Substitutions in a minibinder against a Nocardia WXG100 protein

The target was a WXG100 family type VII secretion target from Nocardia.

Target sequence: MSHSVDLDLLDSVIARLKGFEEFFVDQITAFDTAISRLQTGWEGDAATAQADAHRRLMAAAQDIRDGVGDMRRAAEAAHTNYTQAIAANVAMWRS

Starting minibinder sequence: MAIEEYAVELVEKYSDEEALEILKEEYSDDAAEVAFLGAKILRMLRKNAKDFPIMRRFAKIFKEIYEEILEAMERNQ

In silico complex, binder last:
Amino acid sequence: MSHSVDLDLLDSVIARLKGFEEFFVDQITAFDTAISRLQTGWEGDAATAQADAHRRLMAAAQDIRDGVGDMRRAAEAAHTNYTQAIAANVAMWRS
Amino acid sequence: MAIEEYAVELVEKYSDEEALEILKEEYSDDAAEVAFLGAKILRMLRKNAKDFPIMRRFAKIFKEIYEEILEAMERNQ
Repeated sequence: MSHSVDLDLLDSVIARLKGFEEFFVDQITAFDTAISRLQTGWEGDAATAQADAHRRLMAAAQDIRDGVGDMRRAAEAAHTNYTQAIAANVAMWRS
Repeated sequence: MAIEEYAVELVEKYSDEEALEILKEEYSDDAAEVAFLGAKILRMLRKNAKDFPIMRRFAKIFKEIYEEILEAMERNQ
């Protein structure tokens, strides 16, 4: 048997997902700024390895940010579709 | 097994297209998309948490949100 949809909970969690999206961007941006300041004056192979790691982190962060945005939009679309399906079912029962 | 861990296993074992199709057997198309995208995000966070501790905190927070969003789409009456 299929589970029912909890639209109020879905609304609440979509808002939390948007909050996470903003929090993630803010934290990664602050981290990027801090690391960029520290990289001034680094030398040698250790500095090269650290710059590579930083670049890989920021690339991964961009991919994660894009994914979270896509997930939020998919969840918002799901909420809209559930709402329309429920309205159609209610209209059917009024006959 | 927890539904989020099942979804992560699917995206690890199968191509994106195959994993999404399997999820559509258990969810509506919309819910399957959300489950699929969330699983990819959680996997990326966990992989990067091995090298970047900041990602560990993100993985914990995101996992809680992901669990609840899937529960909202799958709740018993």

All structures and binding effects described here were computed, not measured.

The first mutant gave the binder tyrosine in place of Asp51 and lysine in place of Arg75, and was predicted to reduce affinity. Asp51 had only grazed the target's Arg56, and Arg75 its His3 and Ser4, so their contacts hardly explained the loss. The mutant could not be placed reliably on the target, and the starting design remained the reference, the best design so far.

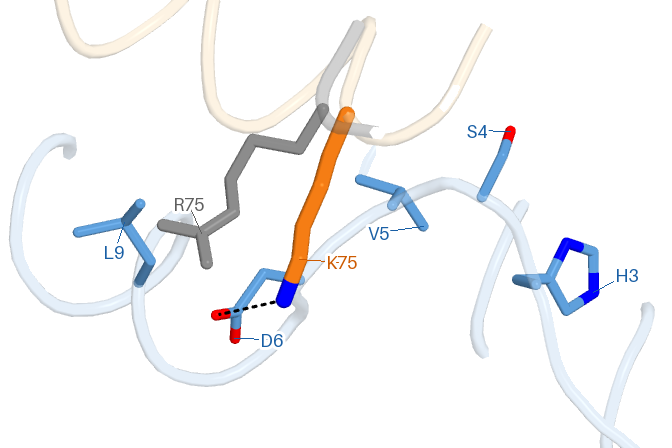
Lysine (orange) in place of the binder's Arg75 (gray), with target residues including His3, Ser4 and Asp6 in blue. The close-ups each come from a single predicted structure, whose polar contacts are dashed; the text follows the consensus of the predictions, so the two can differ.

Tryptophan in place of Phe62, with leucine in place of Met73, was flagged as a predicted affinity loss. Phe62, on the binder's fourth helix, had rested against the target's Leu17, Phe20 and Met71, and Met73 against its Tyr82. Tryptophan may have been too large for that hydrophobic patch, but there was no dependable structure to check, and either substitution could have been responsible. Both were dropped.

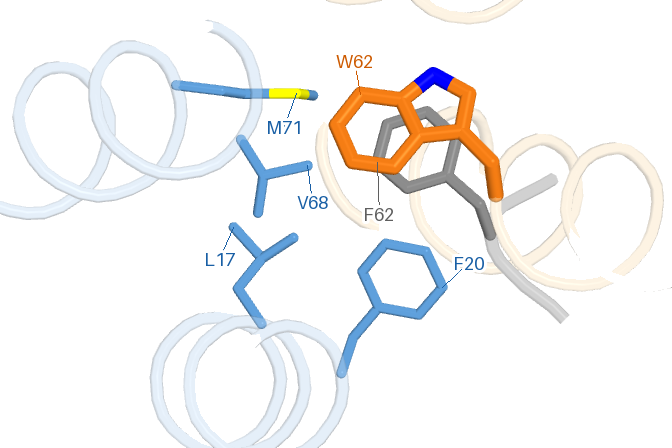
Tryptophan in place of the binder's Phe62, beside target Leu17, Phe20, Val68 and Met71.

My read on phenylalanine in place of Val34 and tryptophan in place of Gln77 was a probable loss in predicted affinity. Val34, on the binder's third helix, had lain against the target's Met71, Ala74 and Ala75, while Gln77 had no lasting contact. An aromatic ring might crowd such closely spaced helices, though the mutant's placement was too uncertain to tell. The reference stood.

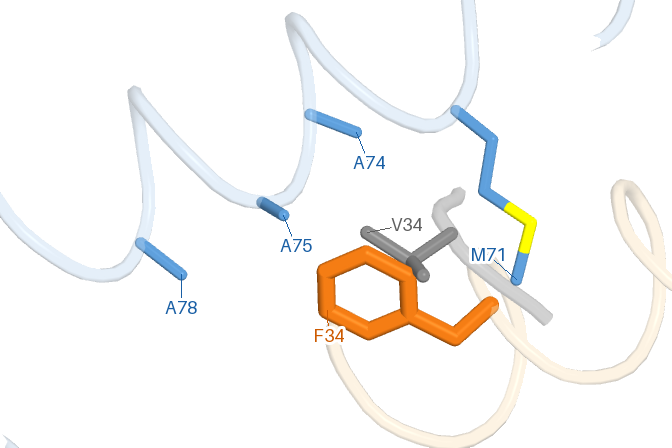
Phenylalanine in place of the binder's Val34, near target Met71, Ala74, Ala75 and Ala78.

What valine in place of Ile41 did to predicted binding was strengthen it greatly. From the binder's third helix, isoleucine had touched the target's Gly67, Val68 and Met71. Valine, one carbon smaller, kept Gly67 and Val68 but no longer reached Met71. Glycine lets a neighboring helix come very close, so the shorter side chain plausibly allowed a more comfortable fit. This mutant became the reference.

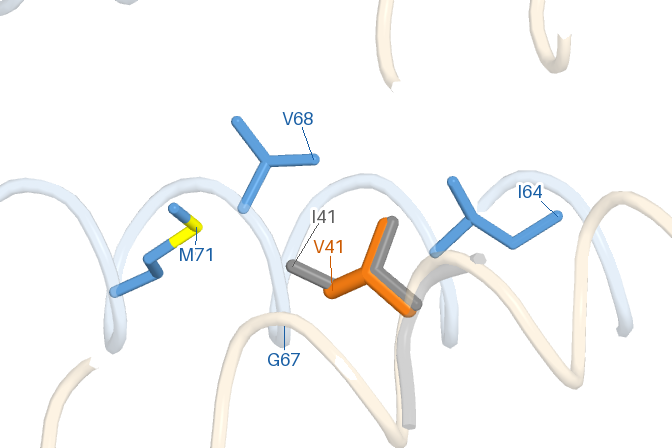
Valine in place of the binder's Ile41, facing target Ile64, Gly67, Val68 and Met71.

After receiving lysine in place of Leu37, tyrosine in place of Gly38, lysine in place of Ala72 and tryptophan in place of Gln77, the binder showed a large predicted loss in affinity. Leu37 had leaned on the target's Asp70 and Met71, and Gly38 had just reached that methionine. Ala72 had nestled against the target's Leu9 and Leu10, with a backbone hydrogen bond to its Asp6, while Gln77 had no regular partner. Charge and bulk may have disrupted close packing, but no trustworthy complex emerged. None of the substitutions was kept.

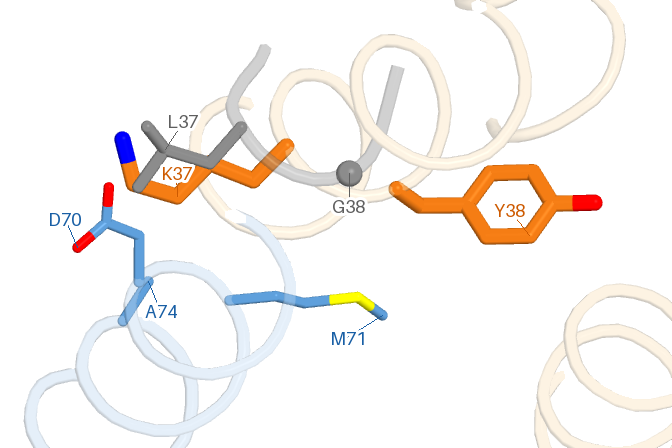
Lysine and tyrosine in place of the binder's Leu37 and Gly38, near target Asp70, Met71 and Ala74.

With valine in place of Leu45, computed binding came out about equal to the reference. Both side chains met the target's Ile64 from the third helix, suggesting that a smaller hydrophobic residue sufficed. Contacts added elsewhere, including binder Phe62 with target Val68, brought no evident benefit, and leucine stayed.

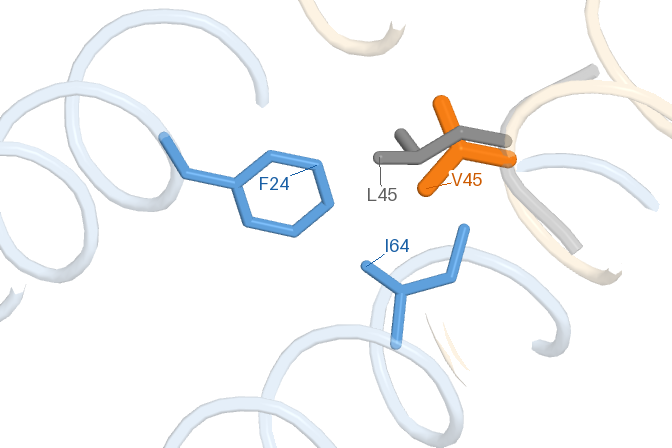
Valine in place of the binder's Leu45, with target Phe24 and Ile64.

Methionine in place of Val34, together with serine in place of Glu74, was predicted to enhance affinity. Methionine covered the same target residues as valine: Met71, Ala74 and Ala75. Glu74 had brushed the target's Ser4, whereas serine made no consistent contact. The contacts therefore did not explain the gain. Both substitutions entered the reference.

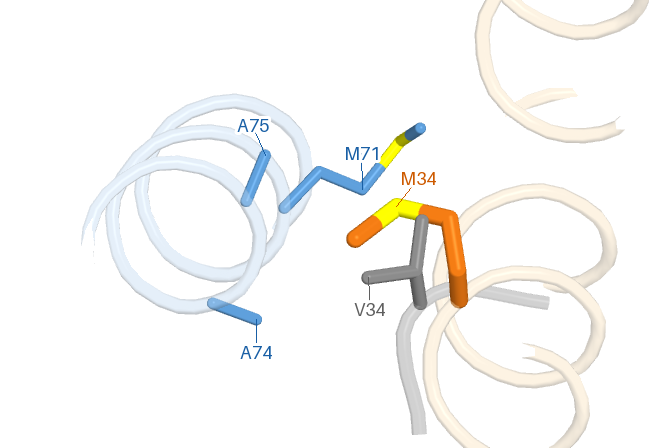
Methionine in place of the binder's Val34, against target Met71, Ala74 and Ala75.

Arginine in place of Met44 registered as making little difference to predicted affinity. On the third helix, methionine had lain across the target's Asp63 and Ile64. Arginine kept the Ile64 contact and hydrogen-bonded to the backbone of Asp63. Its long stem and polar tip apparently made an even trade for methionine, and the reference was unchanged.

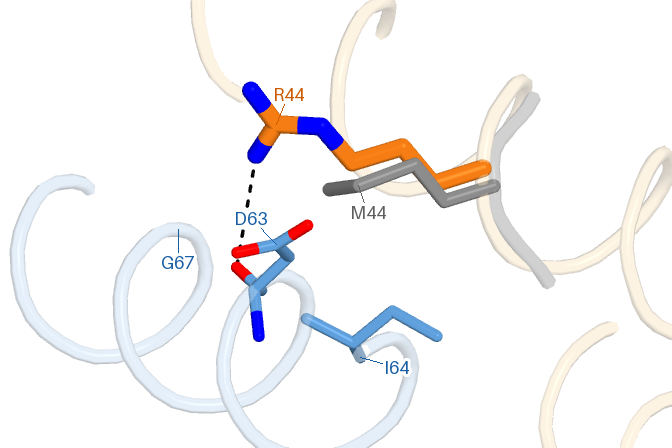
Arginine in place of the binder's Met44, beside target Asp63, Ile64 and Gly67.

The next mutant combined arginine in place of Met44, glutamate in place of Asp51, phenylalanine in place of Met55 and leucine in place of Ile69. I read the prediction as a probable gain in affinity. On the fourth helix, Met55 had contacted the target's Phe24 and Ile64, and the ring extended that coverage to Leu57, Ala60 and Ala61. Leu69 kept the target's Val13 and added its Met71. Glu51 preserved a salt bridge to the target's Arg56, while Arg44 only skimmed its Asp63 and Ile64. Fuller hydrophobic packing was a reasonable explanation, although no single substitution could be credited. All four passed into the new reference.

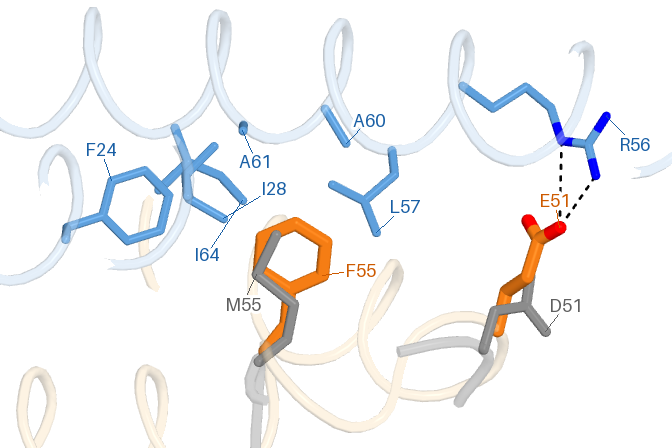
Phenylalanine and glutamate in place of the binder's Met55 and Asp51, with target residues including Phe24, Arg56, Leu57 and Ile64.

Putting valine back in place of Met34 left modelled binding essentially as it was. The target's Met71, Ala74 and Ala75 stayed covered, although the binder lost hydrogen bonds to target Asp6 and Tyr82 and gained one to Asn81. Methionine was retained, but it seemed unnecessary here, a reason not to credit it alone for the earlier gain alongside Ser74.

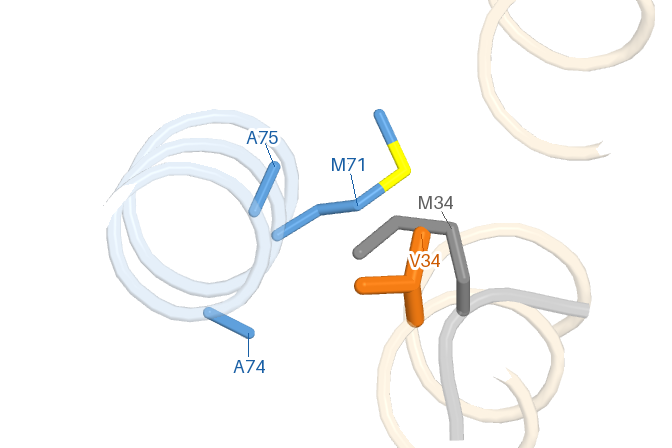
Valine in place of the binder's Met34, against target Met71, Ala74 and Ala75.

After taking tyrosine in place of Phe52 and glycine in place of Arg75, both in loops, the binder was expected to match the reference in affinity. Phe52 had touched the target's Ala53, Arg56 and Leu57, of which tyrosine kept only Leu57. Glycine gave up the salt bridge that Arg75 now made with the target's Asp6. These outlying contacts may have mattered little, or been offset by new packing elsewhere. Neither substitution was adopted.

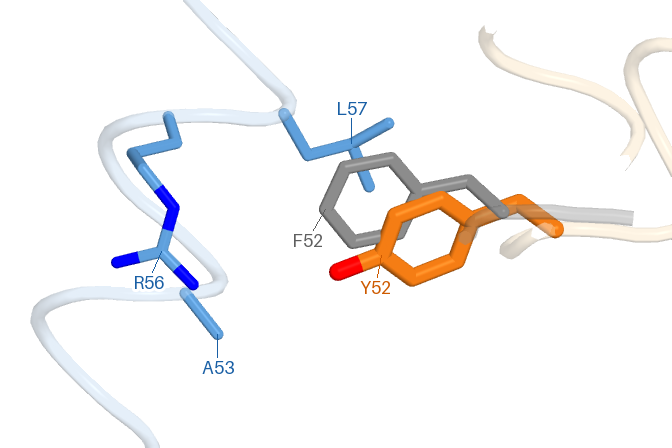
Tyrosine in place of the binder's Phe52, near target Ala53, Arg56 and Leu57.

With methionine in place of Asp30, predicted binding came out level with the reference. Early in the third helix, aspartate had met the target's Ala78 and Tyr82 and hydrogen-bonded to the tyrosine. Methionine lost that bond but touched both residues and the neighboring Asn81. Extra packing perhaps balanced the lost polar interaction, and aspartate stayed.

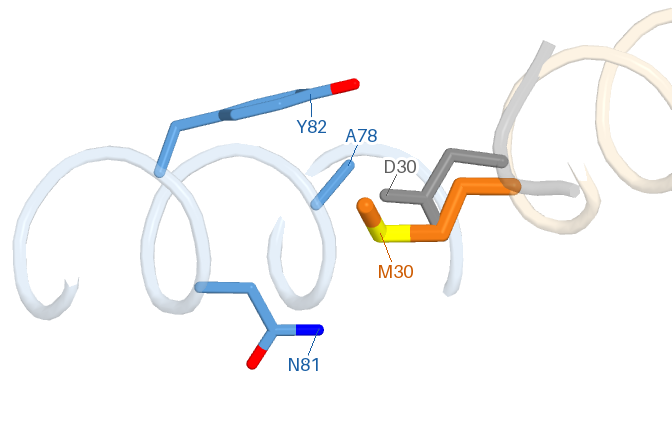
Methionine in place of the binder's Asp30, beside target Ala78, Asn81 and Tyr82.

Glutamate in place of Met73 and aspartate in place of Asn76 were together computed to be affinity-neutral. Like methionine, glutamate made only glancing contacts around the target's Leu10 and Tyr82. In the binder's tail, Asn76 had held the target's His3 through packing and a backbone hydrogen bond, whereas aspartate merely brushed its Ser4. This end of the binder appeared to tolerate negative charge, but the pair was not carried forward.

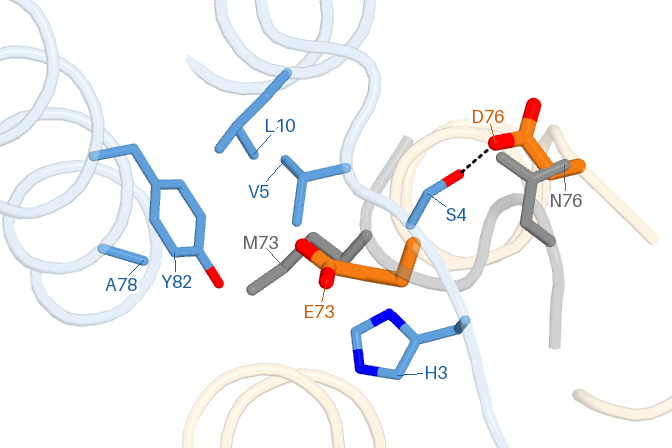
Glutamate and aspartate in place of the binder's Met73 and Asn76, with target residues including His3, Ser4, Leu10 and Tyr82.

A mutant with glutamate in place of Leu37, valine in place of Arg44, leucine in place of Ile61 and tryptophan in place of Ala72 was flagged for a predicted loss of affinity. Glu37 still touched the target's Met71 but brought a negative charge close to its Asp70. Val44 rested on the target's Ile64, and Leu61 reached its Phe23 as well as Phe20. Trp72 exchanged the target's Leu9 for Tyr82, keeping Leu10 and a hydrogen bond to Asp6. Charge repulsion was a plausible cause, though tryptophan's bulk may have contributed, since binder Asp30 lost its hold on target Tyr82. The set was discarded.

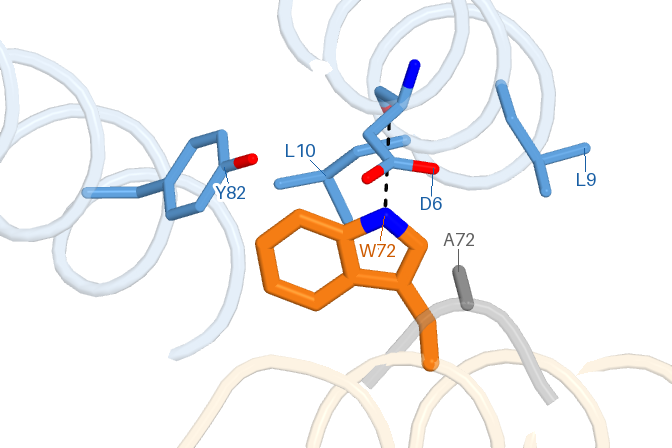
Tryptophan in place of the binder's Ala72, among target Asp6, Leu9, Leu10 and Tyr82.

My reading of aspartate in place of Glu71 and serine in place of Ala72 was probably no real difference in predicted affinity. Near the end of the fourth helix, the shorter aspartate largely withdrew from the target's Leu9. Serine kept alanine's contacts with the target's Leu9 and Leu10 but lacked the backbone hydrogen bond to Asp6. A small residue seemed adequate even without that bond. The reference did not change.

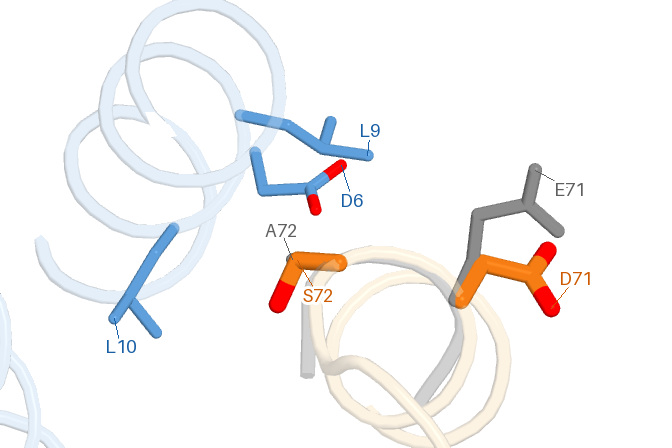
Serine and aspartate in place of the binder's Ala72 and Glu71, near target Asp6, Leu9 and Leu10.

Phenylalanine in place of Met73 left predicted binding where it was. Methionine had made light contact with the target's Leu10, Ala78 and Tyr82, while the ring settled against its Val5, Leu10 and Ala78. Meanwhile, binder Asn76 stopped packing against target His3. Filling this peripheral space apparently offered no net benefit, and methionine remained.

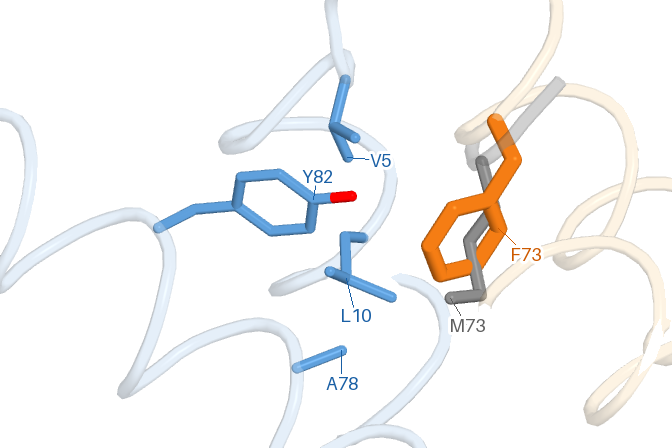
Phenylalanine in place of the binder's Met73, among target Val5, Leu10, Ala78 and Tyr82.

After receiving alanine in place of Leu45, tyrosine in place of Asn48, valine in place of Ile61 and asparagine in place of Met73, the binder showed lower computed affinity than the reference. Alanine scarcely reached the target's Ile64, which leucine had covered. Tyr48 kept the target's Ala60, added its Asp63 and Ile64, and hydrogen-bonded to Asp63. Val61 retained the target's Phe20, and Asn73 hydrogen-bonded to its Tyr82. Since valine had been tolerated at position 45, alanine may have trimmed that side chain too far, but it was never tested alone. The mutant was set aside.

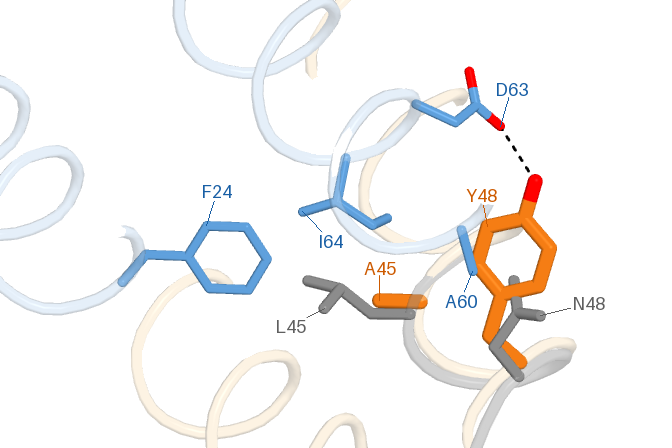
Tyrosine and alanine in place of the binder's Asn48 and Leu45, with target Phe24, Ala60, Asp63 and Ile64.

The best design overall was the ninth mutant, carrying Met34, Val41, Arg44, Glu51, Phe55, Leu69 and Ser74. It was predicted to bind far better than the starting design, with a confidently modelled interface.

Final minibinder sequence: MAIEEYAVELVEKYSDEEALEILKEEYSDDAAEMAFLGAKVLRRLRKNAKEFPIFRRFAKIFKEIYEELLEAMSRNQ

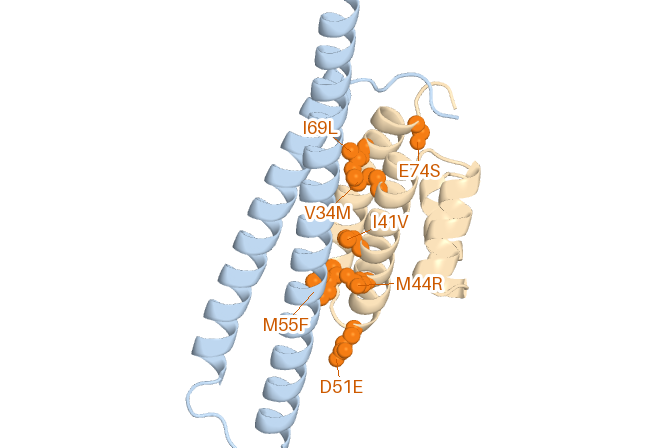
The final complex, with the target in pale blue, the binder in pale orange and side chains that differ from the start as orange spheres.

Against this target, the predictions favored a closely fitted hydrophobic face built from two binder helices. On the third helix, the clearest preference was for valine over isoleucine at position 41, opposite the target's Gly67 and Val68. Around it, they favored methionine or valine at 34 and leucine at 37 against the target's Met71, and leucine or valine at 45 against its Ile64.

On the fourth helix, the favored design laid phenylalanines at 55, 58 and 62 across the target surface around Phe20, Phe24, Ile64 and Met71. Aliphatic residues at 61, 65 and 69 covered the target's Phe20, Leu17 and Val13, and a small residue at 72 fitted against its Leu9 and Leu10. Acidic residues at 51 and 68 paired with the target's Arg56 and Arg16. Binder positions 58, 65 and 68 were never varied, so their roles rested on modelled contacts alone.

The predictions disfavored mutants with charge at binder position 37, bulky replacements at 34, 38, 62 or 72, or alanine at 45, although each warning came from combined substitutions. Extra packing at 30 or 73 made little difference, suggesting that side chain fit in the middle of the interface mattered more than added contacts at its edges.